# Fitting an antibody to a bacterial Killer protein

The site on this bacterial Killer protein poses a problem of mixed chemistry. Its helices and loops set oily side chains among acidic and basic ones, so a binder must cover the nonpolar surface without leaving charged groups cut off from both water and a partner.

Target sequence: MIKSFKHKGLRKFFETGSVSGIQPGHKQKLRIRLIALDTATCIEDMNTPGWRLHSLKGDRQGLWAIDVNRNWRIVFEFKDGNAYIVDYEDYH

The binder is an antibody Fv with a heavy chain (HC) and a light chain (LC).

Starting sequences: VH: EVQLVQSGAEVKKPGSSVKVSCKASGGEFRFSKHSWVRQAPGQGLEWMGGILPVLGLINYAQKFQGRVTITADESTSTAYMELSSLRSEDTAVYYCARAQNMPYYFDSWGQGTLVTVSS VL: NFMLTQPHSVSESPGKTVTISCTRSSGSSDSNGWYWYQQRPGSAPTTVIYRGDKRPSGVPDRFSGSIDSSSNSASLTISGLKTEDEADYYCQSPGQSYRDYVFGGGTKLTVL

Backbone model:
């Protein structure tokens, strides 16, 4: 279950459906990934083909990432069936 | 608006199984959580389990683990709940409920299906 | 595993305000974890509050929800009571895992 967000626009989208704080063209992909993240009970539930689930290294150790597209990803902490500090970033 | 239409009432003997259907019309089927909730006569609501078709994720309440099977057919927009090894205490109205996403809440409930278990 | 405790019944007069409490026995709650349902006699439940304090479209604004995280509890408040509000009310909170959704025992509201 998603417990907290770092990204305010993504939180508004999750809580209300408003696209004003996200890229509107990402609406469907973000919706699916957020539903998945809110539903997941273990990190392997996020291992969907094309999402390239992986852990981050270095300064971001302890975080997971999944792709939204070639340029954008969702980053989150996952612990005991819950997701924290969910973020949405351009990583290219 | 989403409408959920459930299969008709059933009378079952102890030890048998029942399969209740829930056909959704309108809205998105594969991206919605489809839950089953039962209510024994004069009693409260009890969550049995749910399915999220887009992920193939199926979850059961611990009380029903091993007796309940929940499935979905995307081609017909229909969710199913099968309860096996029926007992008299399984006599209840069985509801399907759909949660849309963003905002997430149960936005539709089926009319209920009465299942009576008697010898 | 946890329980949600509600008063068995409450009553109040038309035009008055009633508050129905729901207390979680263990574990931490959050603002995302509290839901309220209305069930009129002979009908399926309907959602009146989601995510602690939000109303679905079509639910009158006299229905409000609140959360007290320090007491691990939530409340449904109905102001300007009408006879049509006479129903059973259930709170719901998810467990620590996605797999376990828990309902309260229900509260019968009588409008006298």
């Amino acid at each position: 279950m998603i417990k907290s967000f770092k990204h305010k626009g993504l939180r508004k989208f999750f809580e209300t459906g408003s696209v004003s704080g996200i890229q509107p063209g990402h609406k469907q992909k973000l919706r699916i990934r957020l539903i998945a993240l809110d539903t997941a009970t273990c990190i392997e539930d996020m291992n969907t083909p094309g999402w390239r689930l992986h852990s981050l290294k270095g300064d971001r150790q302890g975080l997971w990432a999944i792709d939204v597209n070639r340029n954008w990803r969702i980053v989150f902490e996952f612990k005991d069936g819950n997701a924290y500090i969910v973020d949405y970033e351009d990583y290219h | 608006e989403v409408q959920l239409v459930q299969s008709g009432a059933e009378v079952k003997k102890p030890g048998s199984s029942v399969k209740v259907s829930c056909k959704a019309s309108g809205g998105e089927f594969r991206f919605s959580k489809h839950s089953w909730v039962r209510q024994a006569p004069g009693q409260g609501l009890e969550w049995m389990g749910g399915i999220l078709p887009v992920l193939g994720l199926i979850n059961y309440a611990q009380k029903f683990q091993g007796r309940v099977t929940i499935t979905a057919d995307e081609s017909t927009s229909t969710a199913y709940m099968e309860l096996s090894s029926l007992r008299s205490e399984d006599t209840a109205v069985y509801y399907c409920a759909r949660a849309q996403n963003m905002p997430y809440y149960f936005d539709s409930w089926g009319q209920g299906t009465l299942v009576t278990v008697s010898s | 595993n946890f329980m949600l405790t509600q008063p068995h019944s409450v009553s109040e007069s038309p035009g008055k305000t009633v508050t129905i409490s729901c207390t979680r026995s263990s574990g931490s709650s959050d603002s995302n974890g509290w839901y309220w349902y209305q069930q009129r006699p002979g009908s399926a439940p309907t959602t009146v509050i989601y995510r602690g304090d939000k109303r679905p479209s079509g639910v009158p604004d006299r229905f409000s929800g609140s959360i007290d995280s320090s007491s691990n509890s939530a409340s449904l408040t109905i102001s300007g009571l009408k006879t049509e509000d006479e129903a059973d009310y259930y709170c719901q909170s998810p467990g620590q895992s996605y797999r376990d959704y828990v309902f309260g025992g229900g509260t019968k509201l009588t409008v006298l």

All structures and binding effects described here are computed predictions, not experimental measurements. Binder residues carry an HC or LC label and are numbered sequentially along each chain, not by an antibody scheme; unlabelled residues belong to the target. Each trial is compared with the parent sequence, the best design up to that point.

## Trial 1

Q: Does LC P94W disrupt the binder's association with the target?

A: No, predicted association is essentially unaffected. In CDR-L3, both proline and tryptophan rest against the target's Met1. The larger ring finds no additional partner, which may be why it adds nothing. The swap is not kept.

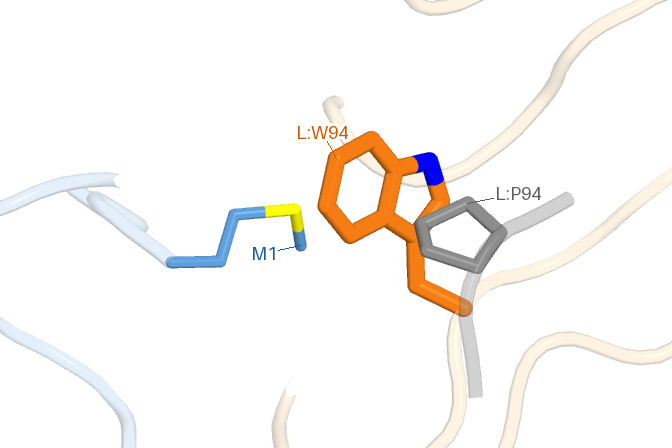
LC P94W beside target Met1, with the old side chain in gray, the new one in orange and the target in blue. Each close-up shows one of several predicted models, with close polar atoms joined by dashes; the discussion ignores those that don't recur across predictions.

## Trial 2

Q: Can the LC R51E variant out-bind the parent sequence?

A: No, it is predicted to fall far short and is dropped. LC Arg51 in CDR-L2 lies against the target's Glu15, so an acid here plausibly brings repulsion. That remains an inference, because the variant cannot be placed reliably on the target.

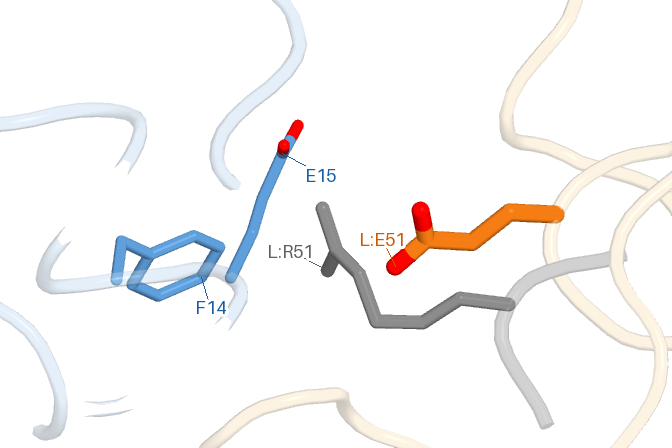
LC R51E with target Phe14 and Glu15.

## Trial 3

Q: Would HC F31E strengthen how the binder grips the target?

A: No, modelled binding stays roughly where it was. In CDR-H1, glutamate keeps phenylalanine's contact with Ile32 and adds a salt bridge and a backbone hydrogen bond to Arg31. However, HC Glu28 loses its own bridge to that arginine, so one acid may simply replace another. The parent sequence stands.

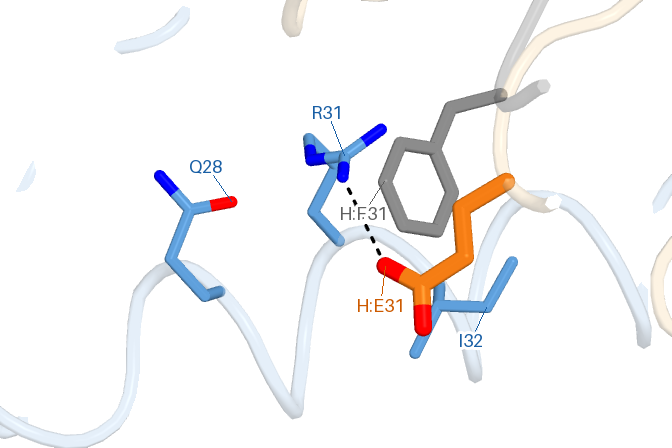
HC F31E with target Gln28, Arg31 and Ile32.

## Trial 4

Q: Would the binder bind better or worse after LC Y98R?

A: Neither, it is expected to be similar. The CDR-L3 tyrosine only grazes Asp38, whereas arginine lies against Met1 and hydrogen-bonds to Asn82 and the backbones of Ala40 and Gly81. LC Arg99 also gains a hydrogen bond to Thr41. These bonds may only repay the cost of displacing water, and the swap is set aside.

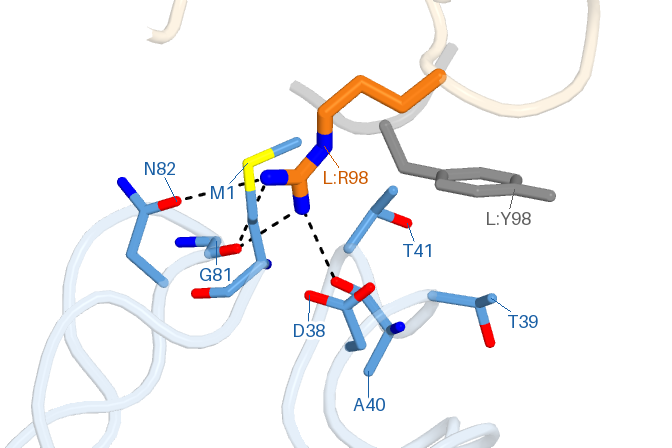
LC Y98R with target Met1, Asp38, Ala40, Thr41, Gly81 and Asn82.

## Trial 5

Q: Does LC D30Q improve binding, or is it a liability?

A: It's a predicted liability. LC Asp30 in CDR-L1 forms a salt bridge with the target's Lys3. Neutral glutamine still touches the lysine but loses the bridge, suggesting that the charge is what counts. Aspartate stays.

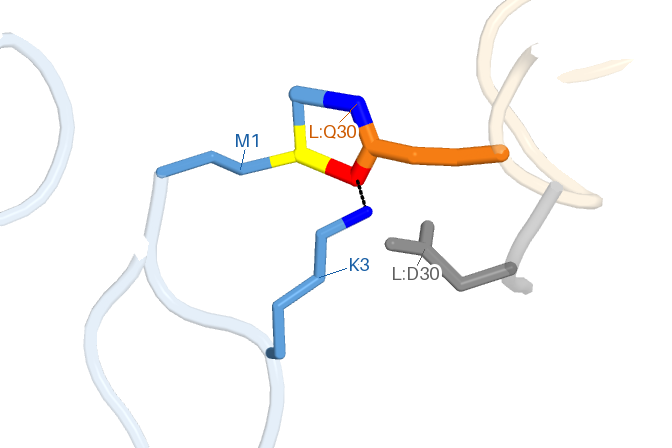
LC D30Q with target Met1 and Lys3.

## Trial 6

Q: After LC Q96A, how well does this binder bind?

A: About as well as before, by prediction. Neither glutamine nor alanine makes lasting contact with the target from this CDR-L3 position, so trimming the side chain apparently costs little. The parent sequence is unchanged.

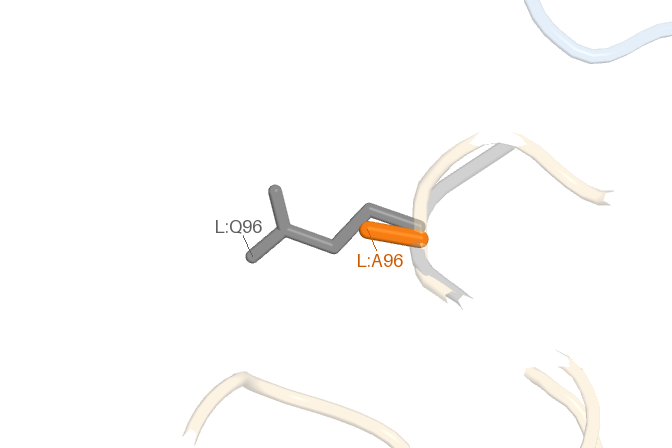
LC Q96A, with the old binder overlaid on the new pose and no target residue near enough to draw.

## Trial 7

Q: Does HC D107P/LC N32D disrupt the binder's association with the target?

A: No, predicted association is promoted, and both swaps enter the parent sequence. HC position 107 in CDR-H3 has no stable target contact before or after, while LC position 32 in CDR-L1 gives up faint contacts with Lys3 and Glu15.

The binder shifts, however. HC Phe31 now meets Ile35, HC Met102 makes a backbone hydrogen bond to Arg31, and LC Arg99 hydrogen-bonds to the backbone of Thr39. The benefit seems indirect, perhaps through loop shape, and neither swap can be credited alone.

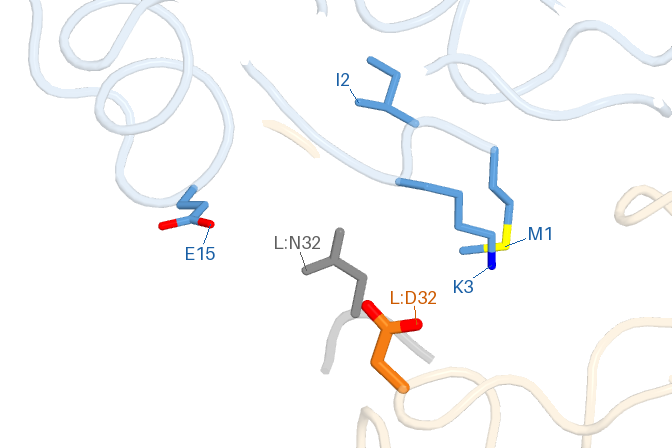
LC N32D with target Met1, Ile2, Lys3 and Glu15.

## Trial 8

Q: Can the HC P103L variant out-bind the parent sequence?

A: No, its computed binding falls far short. The CDR-H3 proline only brushes Thr16, Gly17 and Arg31, and leucine holds no steady contact. Although HC Tyr104 gains contact with Met1, HC Met102 loses its packing against Phe13 and Arg31 and its backbone hydrogen bond. Proline's rigid ring probably holds this neighbour in position, and it is retained.

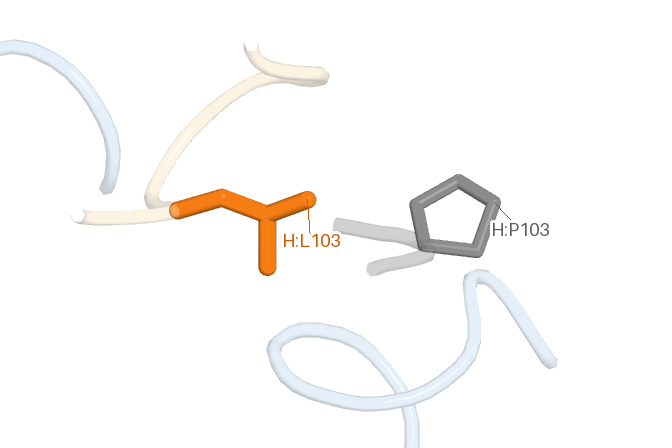
HC P103L, with the old binder overlaid on the new pose and no target residue near enough to draw.

## Trial 9

Q: Would HC M102L strengthen how the binder grips the target?

A: No, it weakens the modelled grip, so methionine stays. Both CDR-H3 residues nestle against Phe13, Phe14, Arg31, Leu34 and Ile35 and make the same backbone hydrogen bond, so local contacts do not explain the result. Elsewhere, LC Arg99 loses contact with Thr41 and its hydrogen bond to the Thr39 backbone. Branched leucine may seat the binder less comfortably than flexible methionine.

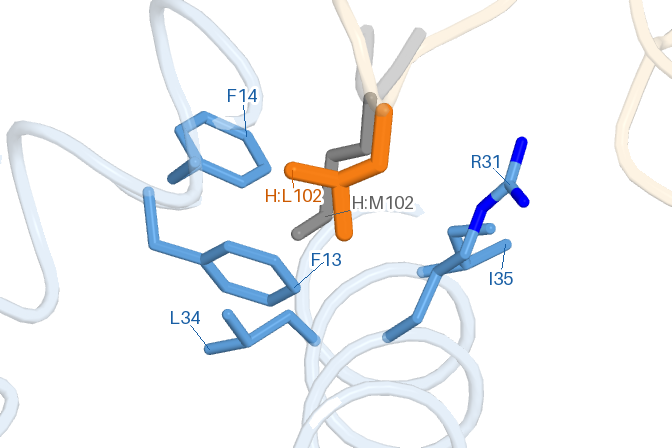
HC M102L with target Phe13, Phe14, Arg31, Leu34 and Ile35.

## Trial 10

Q: Would the binder bind better or worse after HC F31M/L52P?

A: Far worse, according to the prediction, and the pair is discarded. Methionine in CDR-H1 keeps Ile32 and Ile35 but loses Arg31. Proline in CDR-H2 skims only Thr39, where leucine also skimmed Ile35.

As the binder moves, HC Leu55 leaves Ile35 and Ala36, LC Tyr98 trades Met1 for Asp80 and Gly81, and LC Asp30 gains packing against Lys3. Proline may distort CDR-H2, but the two swaps' effects cannot be separated.

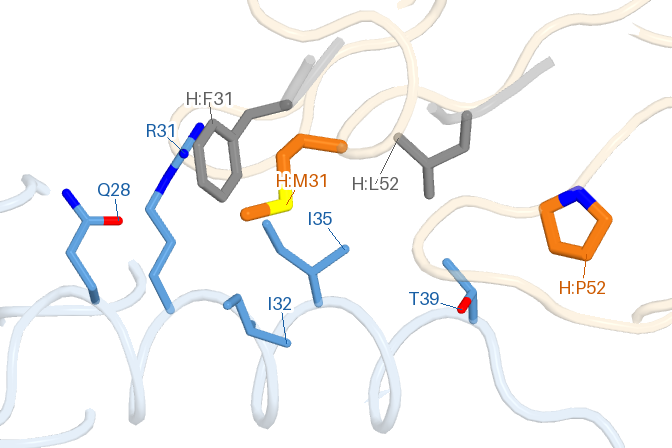
HC F31M/L52P with target Gln28, Arg31, Ile32, Ile35 and Thr39.

## Trial 11

Q: Does HC Y104R improve binding, or is it a liability?

A: It improves predicted binding and joins the parent sequence. The CDR-H3 tyrosine has no consistent target partner, whereas arginine lies against Phe14 and forms a salt bridge with Asp38. Arginine likely suits this spot because its long side chain can cover an aromatic ring while carrying a positive charge to a nearby acid.

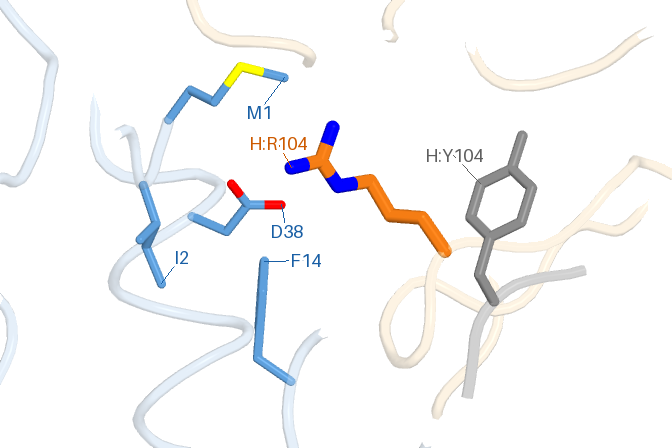
HC Y104R with target Met1, Ile2, Phe14 and Asp38.

## Trial 12

Q: After HC L52I, how well does this binder bind?

A: Better than before, by prediction, and the swap is carried forward. In CDR-H2, leucine scarcely reaches Ile35 and Thr39, while isoleucine settles against Thr39. LC Pro94 also gains contact with Met1, LC Arg99 meets Thr39, and LC Tyr98 forms a backbone-to-backbone hydrogen bond with Asp38. Since the two side chains are isomers, shape is the likely cause.

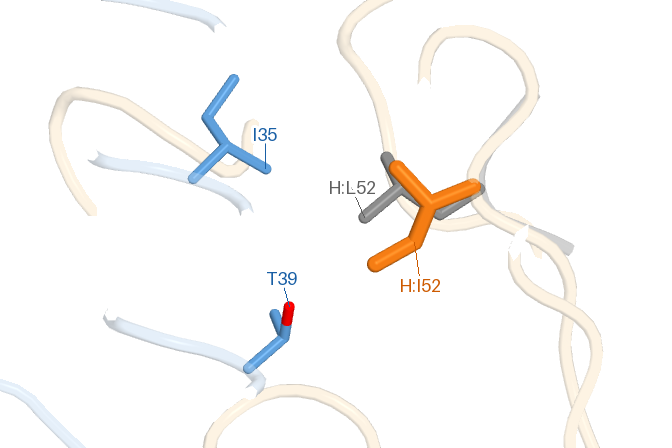
HC L52I with target Ile35 and Thr39.

## Trial 13

Q: Does HC Q100E/LC Q96H disrupt the binder's association with the target?

A: Yes, modelled association is severely disrupted, and neither swap is kept. In CDR-H3, glutamate makes a backbone hydrogen bond to Arg31 where glutamine had no stable contact. In CDR-L3, histidine grazes Asp80 and Gly81 instead of Met1, Thr41 and Gly81.

LC Arg51 gains a salt bridge with Glu15, but HC Ile52 moves from Thr39 to Ile35, HC Asn101 loses Ile35, and HC Met102 exchanges Phe13 for Glu15. Disturbed nonpolar packing may outweigh the polar gains.

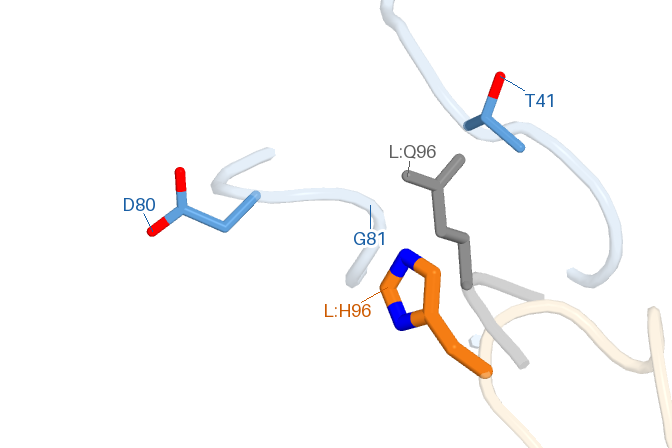
LC Q96H with target Thr41, Asp80 and Gly81.

## Trial 14

Q: Can the LC Q96H/Y98R variant out-bind the parent sequence?

A: No, it is predicted to tie, so the parent sequence stands. In CDR-L3, histidine loses glutamine's faint contacts. Arginine keeps Met1 but exchanges tyrosine's hold on Asp38 for hydrogen bonds to Asn82 and the Ala40 and Gly81 backbones. Thr39 gains HC Leu55 but loses HC Ile52 and a hydrogen bond from LC Ser97, while LC Pro94 leaves Met1.

Gains and losses seem to balance. The tolerance of histidine here casts suspicion on HC Q100E in trial 13, though that swap is not tested alone.

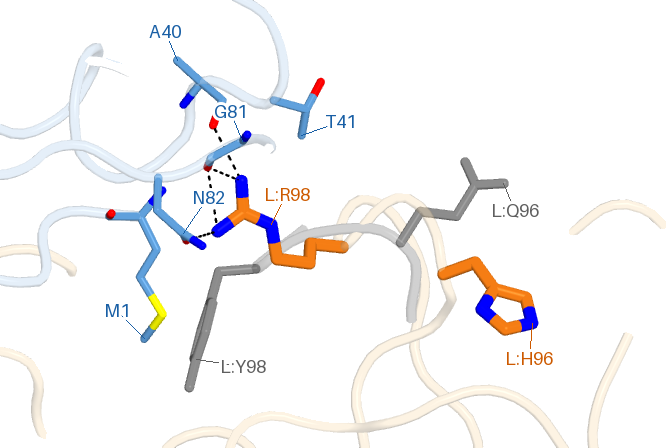
LC Q96H/Y98R with target Met1, Ala40, Thr41, Gly81 and Asn82, the old binder overlaid on the new pose.

## Trial 15

Q: Would HC F31L/R104P strengthen how the binder grips the target?

A: No, it greatly weakens the predicted grip and is dropped. Leucine in CDR-H1 keeps Ile35 but loses Arg31. Proline in CDR-H3 still touches Phe14 but lacks arginine's salt bridge to Asp38 and hydrogen bond to the Ile2 backbone. HC Pro103 also leaves Glu15, LC Pro94 leaves Met1, and LC Ser97 loses its bond to Thr39. Trial 11 makes the missing arginine a plausible cause, although both swaps may contribute.

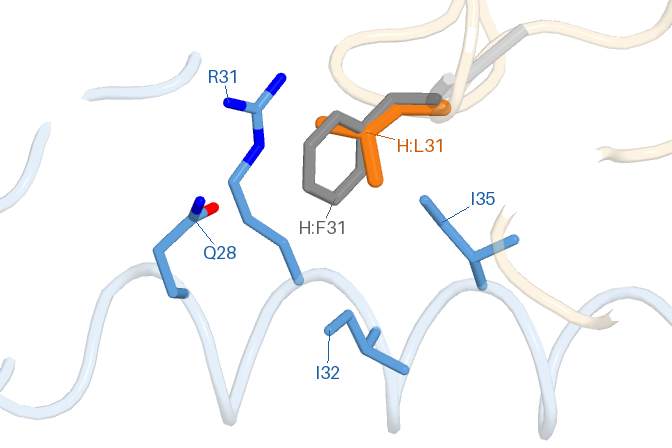
HC F31L with target Gln28, Arg31, Ile32 and Ile35.

## The resulting design

The best design carries HC L52I/Y104R/D107P and LC N32D. It is predicted to bind far better than the starting antibody, with a confidently modelled interface.

Final sequences: VH: EVQLVQSGAEVKKPGSSVKVSCKASGGEFRFSKHSWVRQAPGQGLEWMGGIIPVLGLINYAQKFQGRVTITADESTSTAYMELSSLRSEDTAVYYCARAQNMPRYFPSWGQGTLVTVSS VL: NFMLTQPHSVSESPGKTVTISCTRSSGSSDSDGWYWYQQRPGSAPTTVIYRGDKRPSGVPDRFSGSIDSSSNSASLTISGLKTEDEADYYCQSPGQSYRDYVFGGGTKLTVL

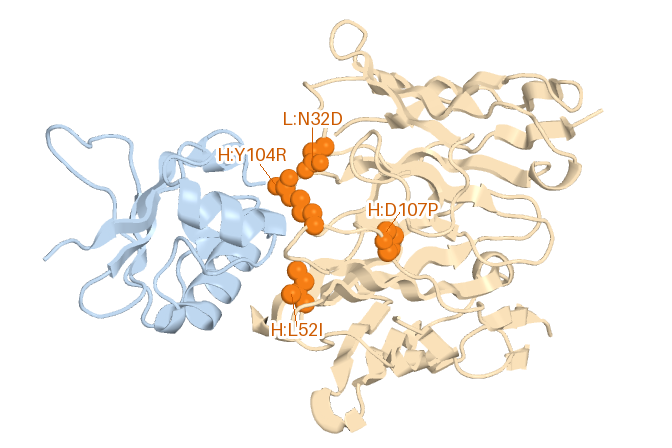
The whole final complex, with the target in pale blue, the binder in pale orange and side chains changed from the start as orange spheres.

## What this target wants

The predictions favor nonpolar cover for the target's helices. Methionine at HC 102 spans Phe13, Phe14, Arg31, Leu34 and Ile35, apparently braced by HC Pro103. HC Phe31 and HC Leu55 also cover Ile35, and isoleucine at HC 52 fits against Thr39.

Around this core, they favor complementary charges: HC Arg104 for Asp38, LC Asp30 for Lys3 and LC Arg51 beside Glu15. HC Glu28 and LC Arg99 also pair with Arg31 and Asp45, respectively, though neither is tested by a swap. HC Pro107 and LC Asp32 are favored together, seemingly through indirect effects.

The predictions argue against removing or reversing the tested charges, placing leucine at HC 102 or 103, and making the paired swaps that include HC Pro52 or HC Glu100. Extra bulk at LC 94 or extra hydrogen bonds from LC 98 bring no expected gain.